# A nanobody on the strands of a LytTR-type domain

Let's begin with the surface the nanobody covered in the models. It was built mostly from strands, with a little loop, and mixed hydrophobic side chains with charges of both signs. It belongs to our target, a bacterial HTH LytTR-type domain-containing protein.

Here is the target: MQDFLWKSCAIMGTMKLRIEQDDQYKELEIHITYGQKDKLIERILGFLETVDRQLSCYQEGRKYLVNFSDIYYIESVDKKTFVYLADEIYQTDLRLYQLLHDLQHDGFVQISKSCLLNINVLENIRPLFNSRMEATLLNGERVIVNRRYLPDVKEALKGIQ

And here is the starting nanobody: EVKLVESGGGLVQPGGSLRLSCAASGRISDNLEMGWYRQTPGKQRDLVAGINVSLNPWYGDSVKGRFTISRDNTKNTVYLQMNSLKPEDTAVYYCAAIEIFPSGTRADTYWGQGTQVTVSS

In silico complex, binder last:
């Protein structure tokens, strides 16, 4: 059967490169296999983080590159940083203040002492008791915006409208 | 999981009073906040008043001084005493219960069926 997929396999020094194009792939997939993590691997991973605005995360000992646009919110609990997607939870070694700095131009805003919210996944927001706000996210989850952070959230919402 | 049953709405003249009740049943956590929202046709629900398990109340500016919220933790029931009612208080009043998860970040919200309050001559 003739394959409609575009494939190439090349040797570049000691590296093998396989490229496959097929219209059914909706996102770029990059598979990297290596024996020992060395300087070359570190440079490649660092470059990929700058090209497609991704966060290096892990889950059950496995490393993942998570798109900023897929992150719903990030929460610090007991010195651990959890990264929440629509249906998945990852961890990262970055601290909350570093993440706020890294994500500030990608729609993230602090909503409590321990939580950053991606305003781009916000479905609606309404007043809550004690001068807080309840944010409903696109996956139906609800999170609380503390009073102290309301000005920052309101400013971020102006940028969207 | 939390079921809310409201009562006490009705028709009243300006300057009159009404008392709303909302009883919560089902699985009730230690962090259940309760209160009242109101809605007029075509608008989003507005926060009227709320109260936590420690009985600390909160009021919207438009009702402060006229409305009093209270809570009986043994019955899991919240009450809204509405005095000096004005035509602009006319709305469907919804009881709400907000269950705050232990992290403090995530919450679930439960709504009652709503009760009509009408203030007119």

None of these binders was made or assayed; structures and binding effects alike were computed. Numbering runs sequentially along each chain, with no antibody scheme, and all edits were to the binder.

At the start, the binder's CDR3 lay along target residues R142 to I144, backbone to backbone, while its framework residues Y37 and L47 covered the region around target F129.

## Round 1: A107L

The CDR3 edit A107L gave a better predicted binder. Alanine had touched target I144 and made a backbone hydrogen bond with target R142. Leucine kept both contacts and also leaned against target E134 and R142, probably filling space that a methyl group left open. This became the best design so far.

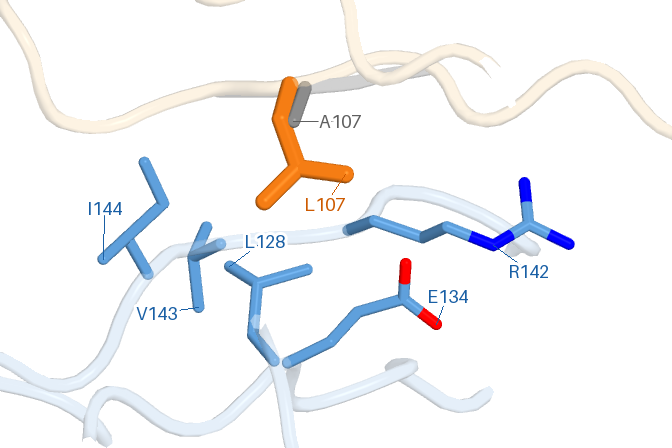
A107L, with the old side chain in gray, the new one in orange, and target residues including E134, R142 and I144 in blue. In every panel, a dashed line is a polar contact in that particular model; a bond that most other predictions lack is treated as absent in the text.

## Round 2: M34F and T109L

With M34F in CDR1 and T109L in CDR3, predicted binding was weaker, and both were dropped. Either residue at 34 only grazed target F129. At 109, a hydrogen bond to target E134 gave way to packing against target R142. Losing that polar partner may have been the cost, though neither edit was tried alone.

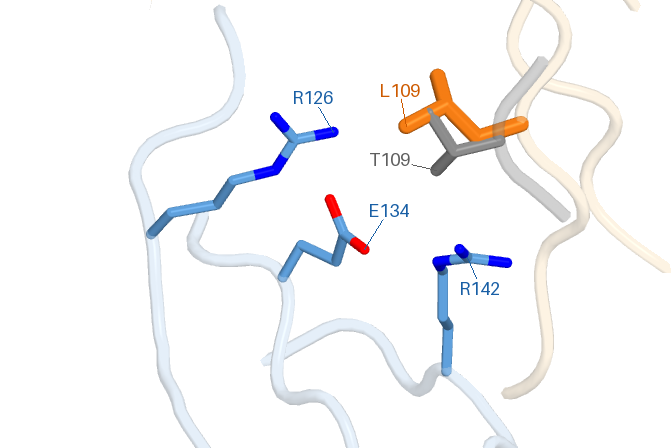
T109L beside target R126, E134 and R142.

## Round 3: S54A and I98V

Pairing S54A in CDR2 with I98V in CDR3 left predicted binding about the same. Position 54 had no lasting contact with the target either way, and valine, one carbon shorter than isoleucine, still reached target L128 and F129. The round 1 design stayed.

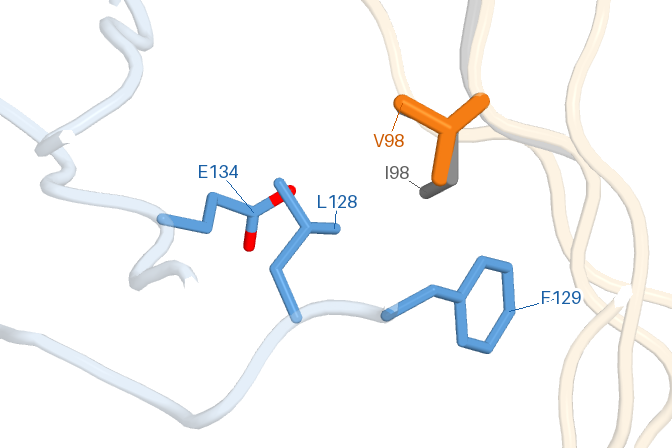
I98V with target L128, F129 and E134.

## Round 4: E33I and L107I

E33I in CDR1, together with L107I, made a far poorer predicted binder, which was set aside. Isoleucine at 107 kept leucine's contacts. At 33, it still touched target F129 but could not replace glutamate's salt bridge to target R132. Binder Y37 also lost its packing against F129. The salt bridge was the natural suspect, although this pair alone couldn't settle it.

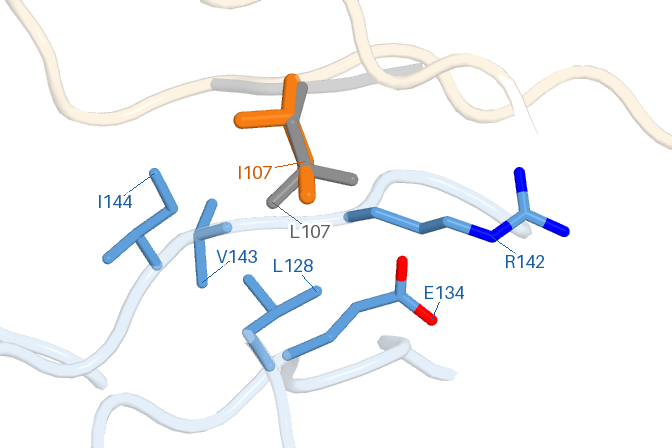
L107I among target E134, R142 and I144.

## Round 5: I98Y and R106W

Next came I98Y and R106W, both in CDR3, and predicted binding was much weaker. I98 had rested on target L128 and F129, while R106 had touched target Y73 and formed a salt bridge with target E141. The variant couldn't be placed reliably, so crowding and lost charge were only possible explanations. Neither edit was kept.

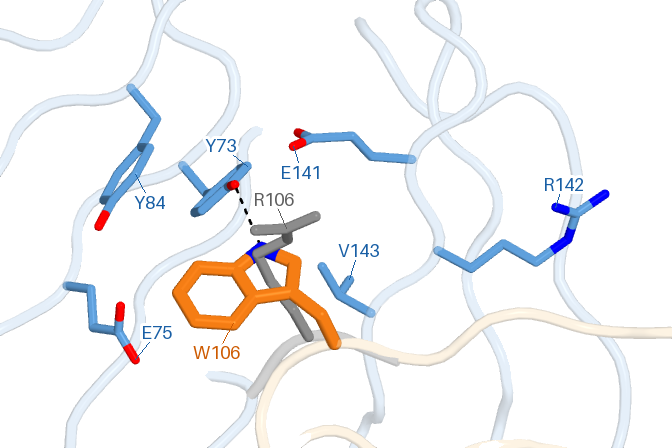
R106W near target Y73, E75, Y84 and E141.

## Round 6: T105Q

T105Q, in CDR3, made little difference to predicted binding. Glutamine kept the backbone pairing with target I144 and added hydrogen bonds to target S112 and the I144 backbone. But it gave up threonine's contact with target V143, and both it and binder S103 lost hydrogen bonds to target E75. Gains and losses apparently balanced, and threonine stayed.

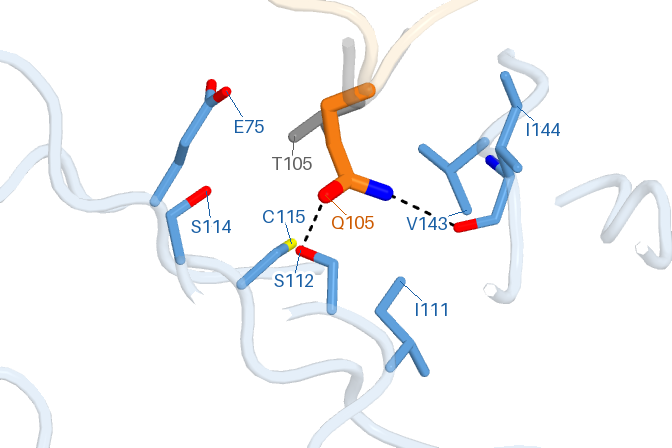
T105Q with target E75, S112, C115, V143 and I144.

## Round 7: S103D and L107I

The CDR3 edits S103D and L107I produced a comparable predicted binder and weren't carried forward. Aspartate replaced serine's hydrogen bond to target E75 with a close approach of two negative charges, and binder R106 lost its salt bridge to target E141. The contacts don't explain why that cost so little.

Notice that I107 again kept leucine's contacts. Its being tolerated here pointed to E33I as the likelier problem in round 4.

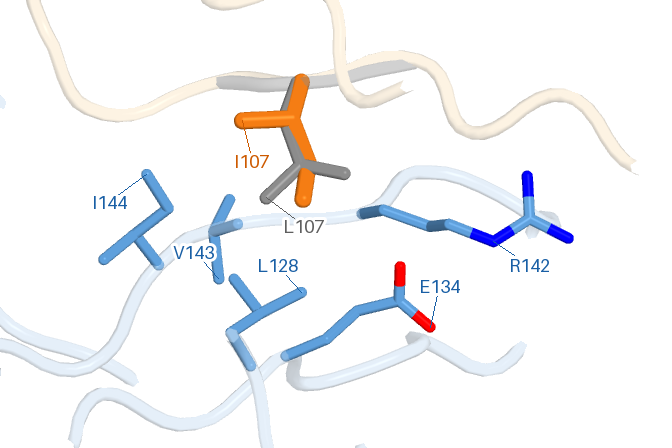
L107I beside target L128, E134, R142 and I144.

## Round 8: L107P and T109S

After L107P and T109S, predicted binding was far weaker, and both were discarded. No dependable complex emerged, so we have only the old contacts to go on. Proline lacks a backbone NH and restricts the chain's shape, which could have disrupted the pairing with target R142. Serine retained a hydroxyl that might still have reached target E134, but its effect wasn't isolated.

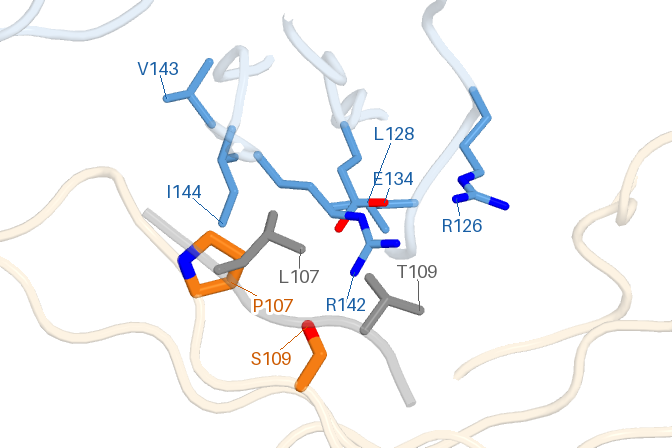
L107P and T109S with target R126, E134, R142 and I144.

## Round 9: L107E

L107E alone gave a much poorer predicted binder, whose position on the target was uncertain. Leucine had nestled against target E134, R142 and I144. A carboxylate there would probably be partly buried and repelled by E134, despite the nearby arginine. Leucine stayed.

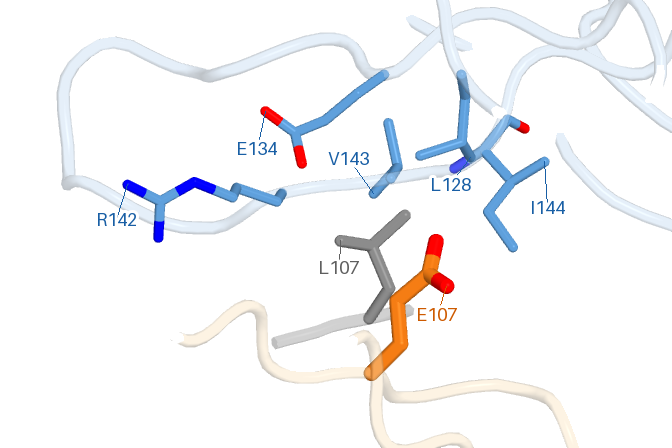
L107E laid onto the earlier design's pose, near target E134, R142 and I144.

## Round 10: S103R and T105Y

Combining S103R with T105Y made predicted binding far weaker, so neither was retained. Both original hydroxyls had hydrogen-bonded to target E75, and threonine had also fitted against target C115 and V143. The larger side chains may not have had room, but with two edits and no trustworthy structure, we can't assign the blame.

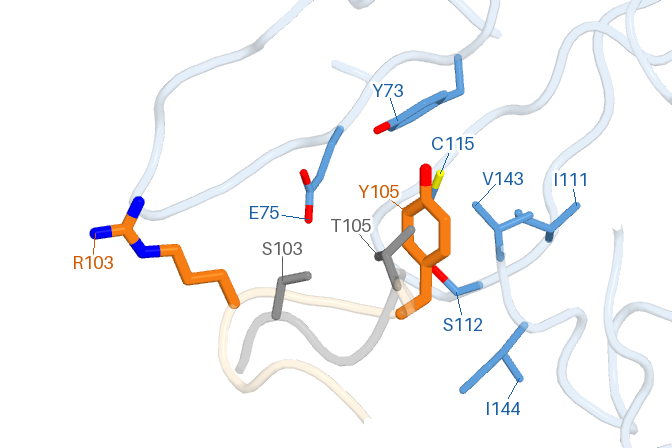
T105Y and S103R around target E75, C115 and V143.

## Round 11: I98V and T109R

I98V returned alongside T109R, and predicted binding was stronger. Valine now touched target L128 but not F129. Arginine replaced threonine's hydrogen bond to target E134 with a salt bridge and lay against target R142, though it also approached the positive charge of target R126.

Since I98V had been part of a neutral pair in round 3, the new salt bridge seemed the likelier source of the gain. Both edits joined A107L in the best design so far.

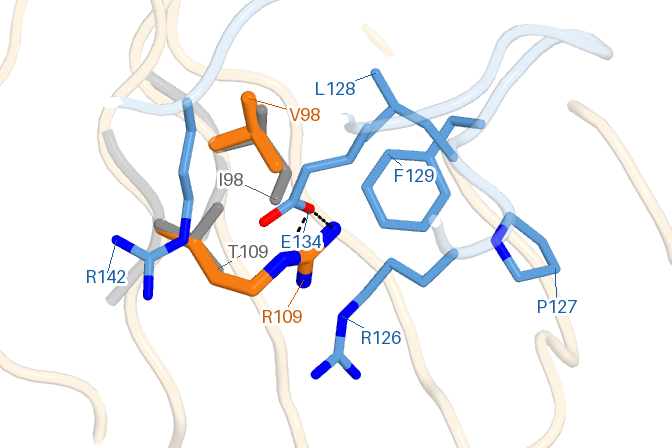
T109R and I98V with target R126, L128, F129, E134 and R142.

## Round 12: G35F and L107W

G35F in CDR1, with L107W, yielded a far poorer predicted binder, and the round 11 design stood. Glycine had only brushed target F129, while leucine already sat against three target residues. Either aromatic side chain might have crowded the interface, but the modelled complex was too uncertain to tell.

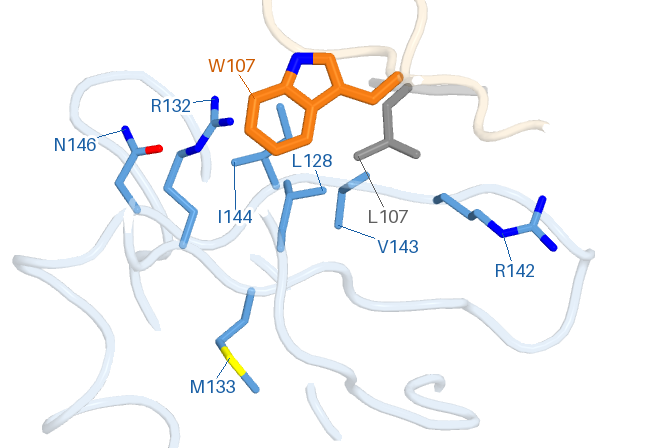
L107W laid onto the earlier design's pose, among target L128, R132, R142 and I144.

## Round 13: P57A and F101G

With P57A in CDR2 and F101G in CDR3, the nanobody became a better predicted binder. Neither position held a steady target contact, before or after. Elsewhere, binder R106 traded its salt bridge with target E141 for one with target E75, and gained a hydrogen bond to target Y84. Perhaps added flexibility let the loops settle differently, though neither edit can be credited alone. Both entered the best design so far.

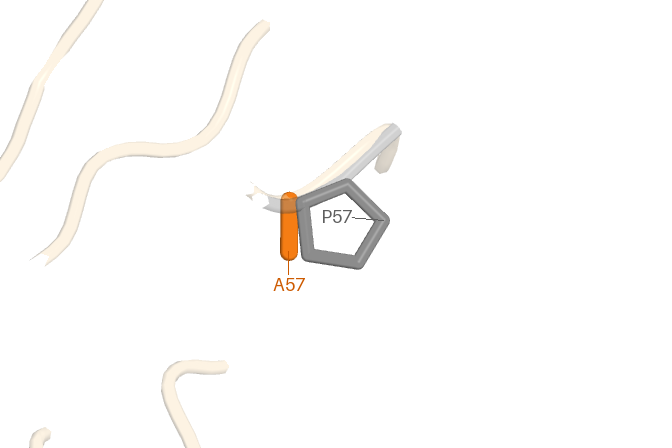
P57A, with no target residue close enough to be drawn.

## Round 14: S54A and R109H

S54A and R109H together left predicted binding much weaker, with no reliable placement, and were dropped. S54 had made no steady contact, and S54A had been tolerated in round 3, so suspicion fell on histidine. Shorter and mostly uncharged, it probably couldn't maintain arginine's salt bridge to target E134.

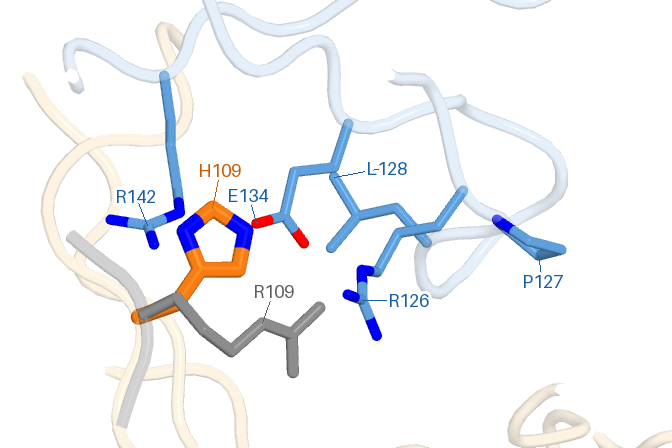
R109H laid onto the earlier design's pose, beside target R126, E134 and R142.

## Round 15: T105N

The single edit T105N resulted in a far poorer predicted binder and wasn't kept. Threonine had hydrogen-bonded to target E75 while fitting against target C115 and V143; asparagine's contacts couldn't be established. Because glutamine had been tolerated on an earlier design, the trouble was perhaps geometry, with asparagine offering neither threonine's branched shape nor glutamine's reach.

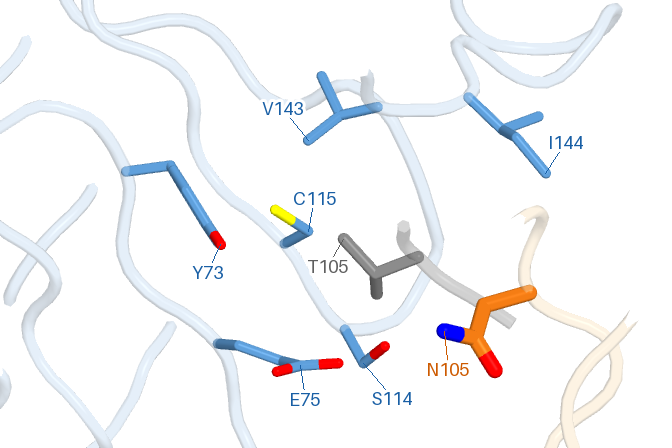
T105N laid onto the earlier design's pose, near target E75, C115, V143 and I144.

## What this target wants from a binder

The best design overall came from round 13. Carrying P57A, I98V, F101G, A107L and T109R, it was a far better predicted binder than the start.

Here is its sequence: EVKLVESGGGLVQPGGSLRLSCAASGRISDNLEMGWYRQTPGKQRDLVAGINVSLNAWYGDSVKGRFTISRDNTKNTVYLQMNSLKPEDTAVYYCAAVEIGPSGTRLDRYWGQGTQVTVSS

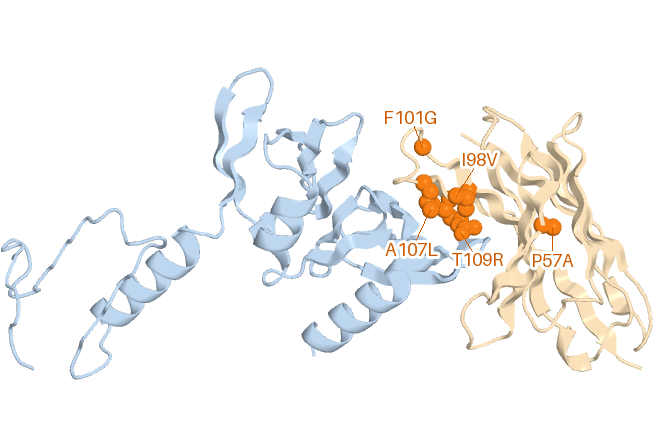
The whole final complex, with the target pale blue, the binder pale orange, and side chains that differ from the start as orange spheres.

So what should we take away? The predictions favored a CDR3 whose backbone paired with target I144 and R142 through binder positions 105 and 107. They favored a medium-sized aliphatic side chain at 107, such as leucine, and apparently arginine at 109, facing target E134. Around target E75, the preferred design placed small hydroxyl side chains at 103 and 105 and arginine at 106, although D103 and Q105 were tolerated.

On the neighbouring patch, binder Y37, L47 and W58 covered target F129, valine or isoleucine at 98 met target L128, and binder E33 paired with target R132, a charge that seemed worth keeping. Loop positions without direct contacts mattered too.

The predictions disfavored glutamate at 107 and asparagine at 105. On the less certain evidence of paired edits, they also argued against proline at 107, removing the charged partners of target R132 and E134, and putting bulky aromatics where smaller side chains already fitted.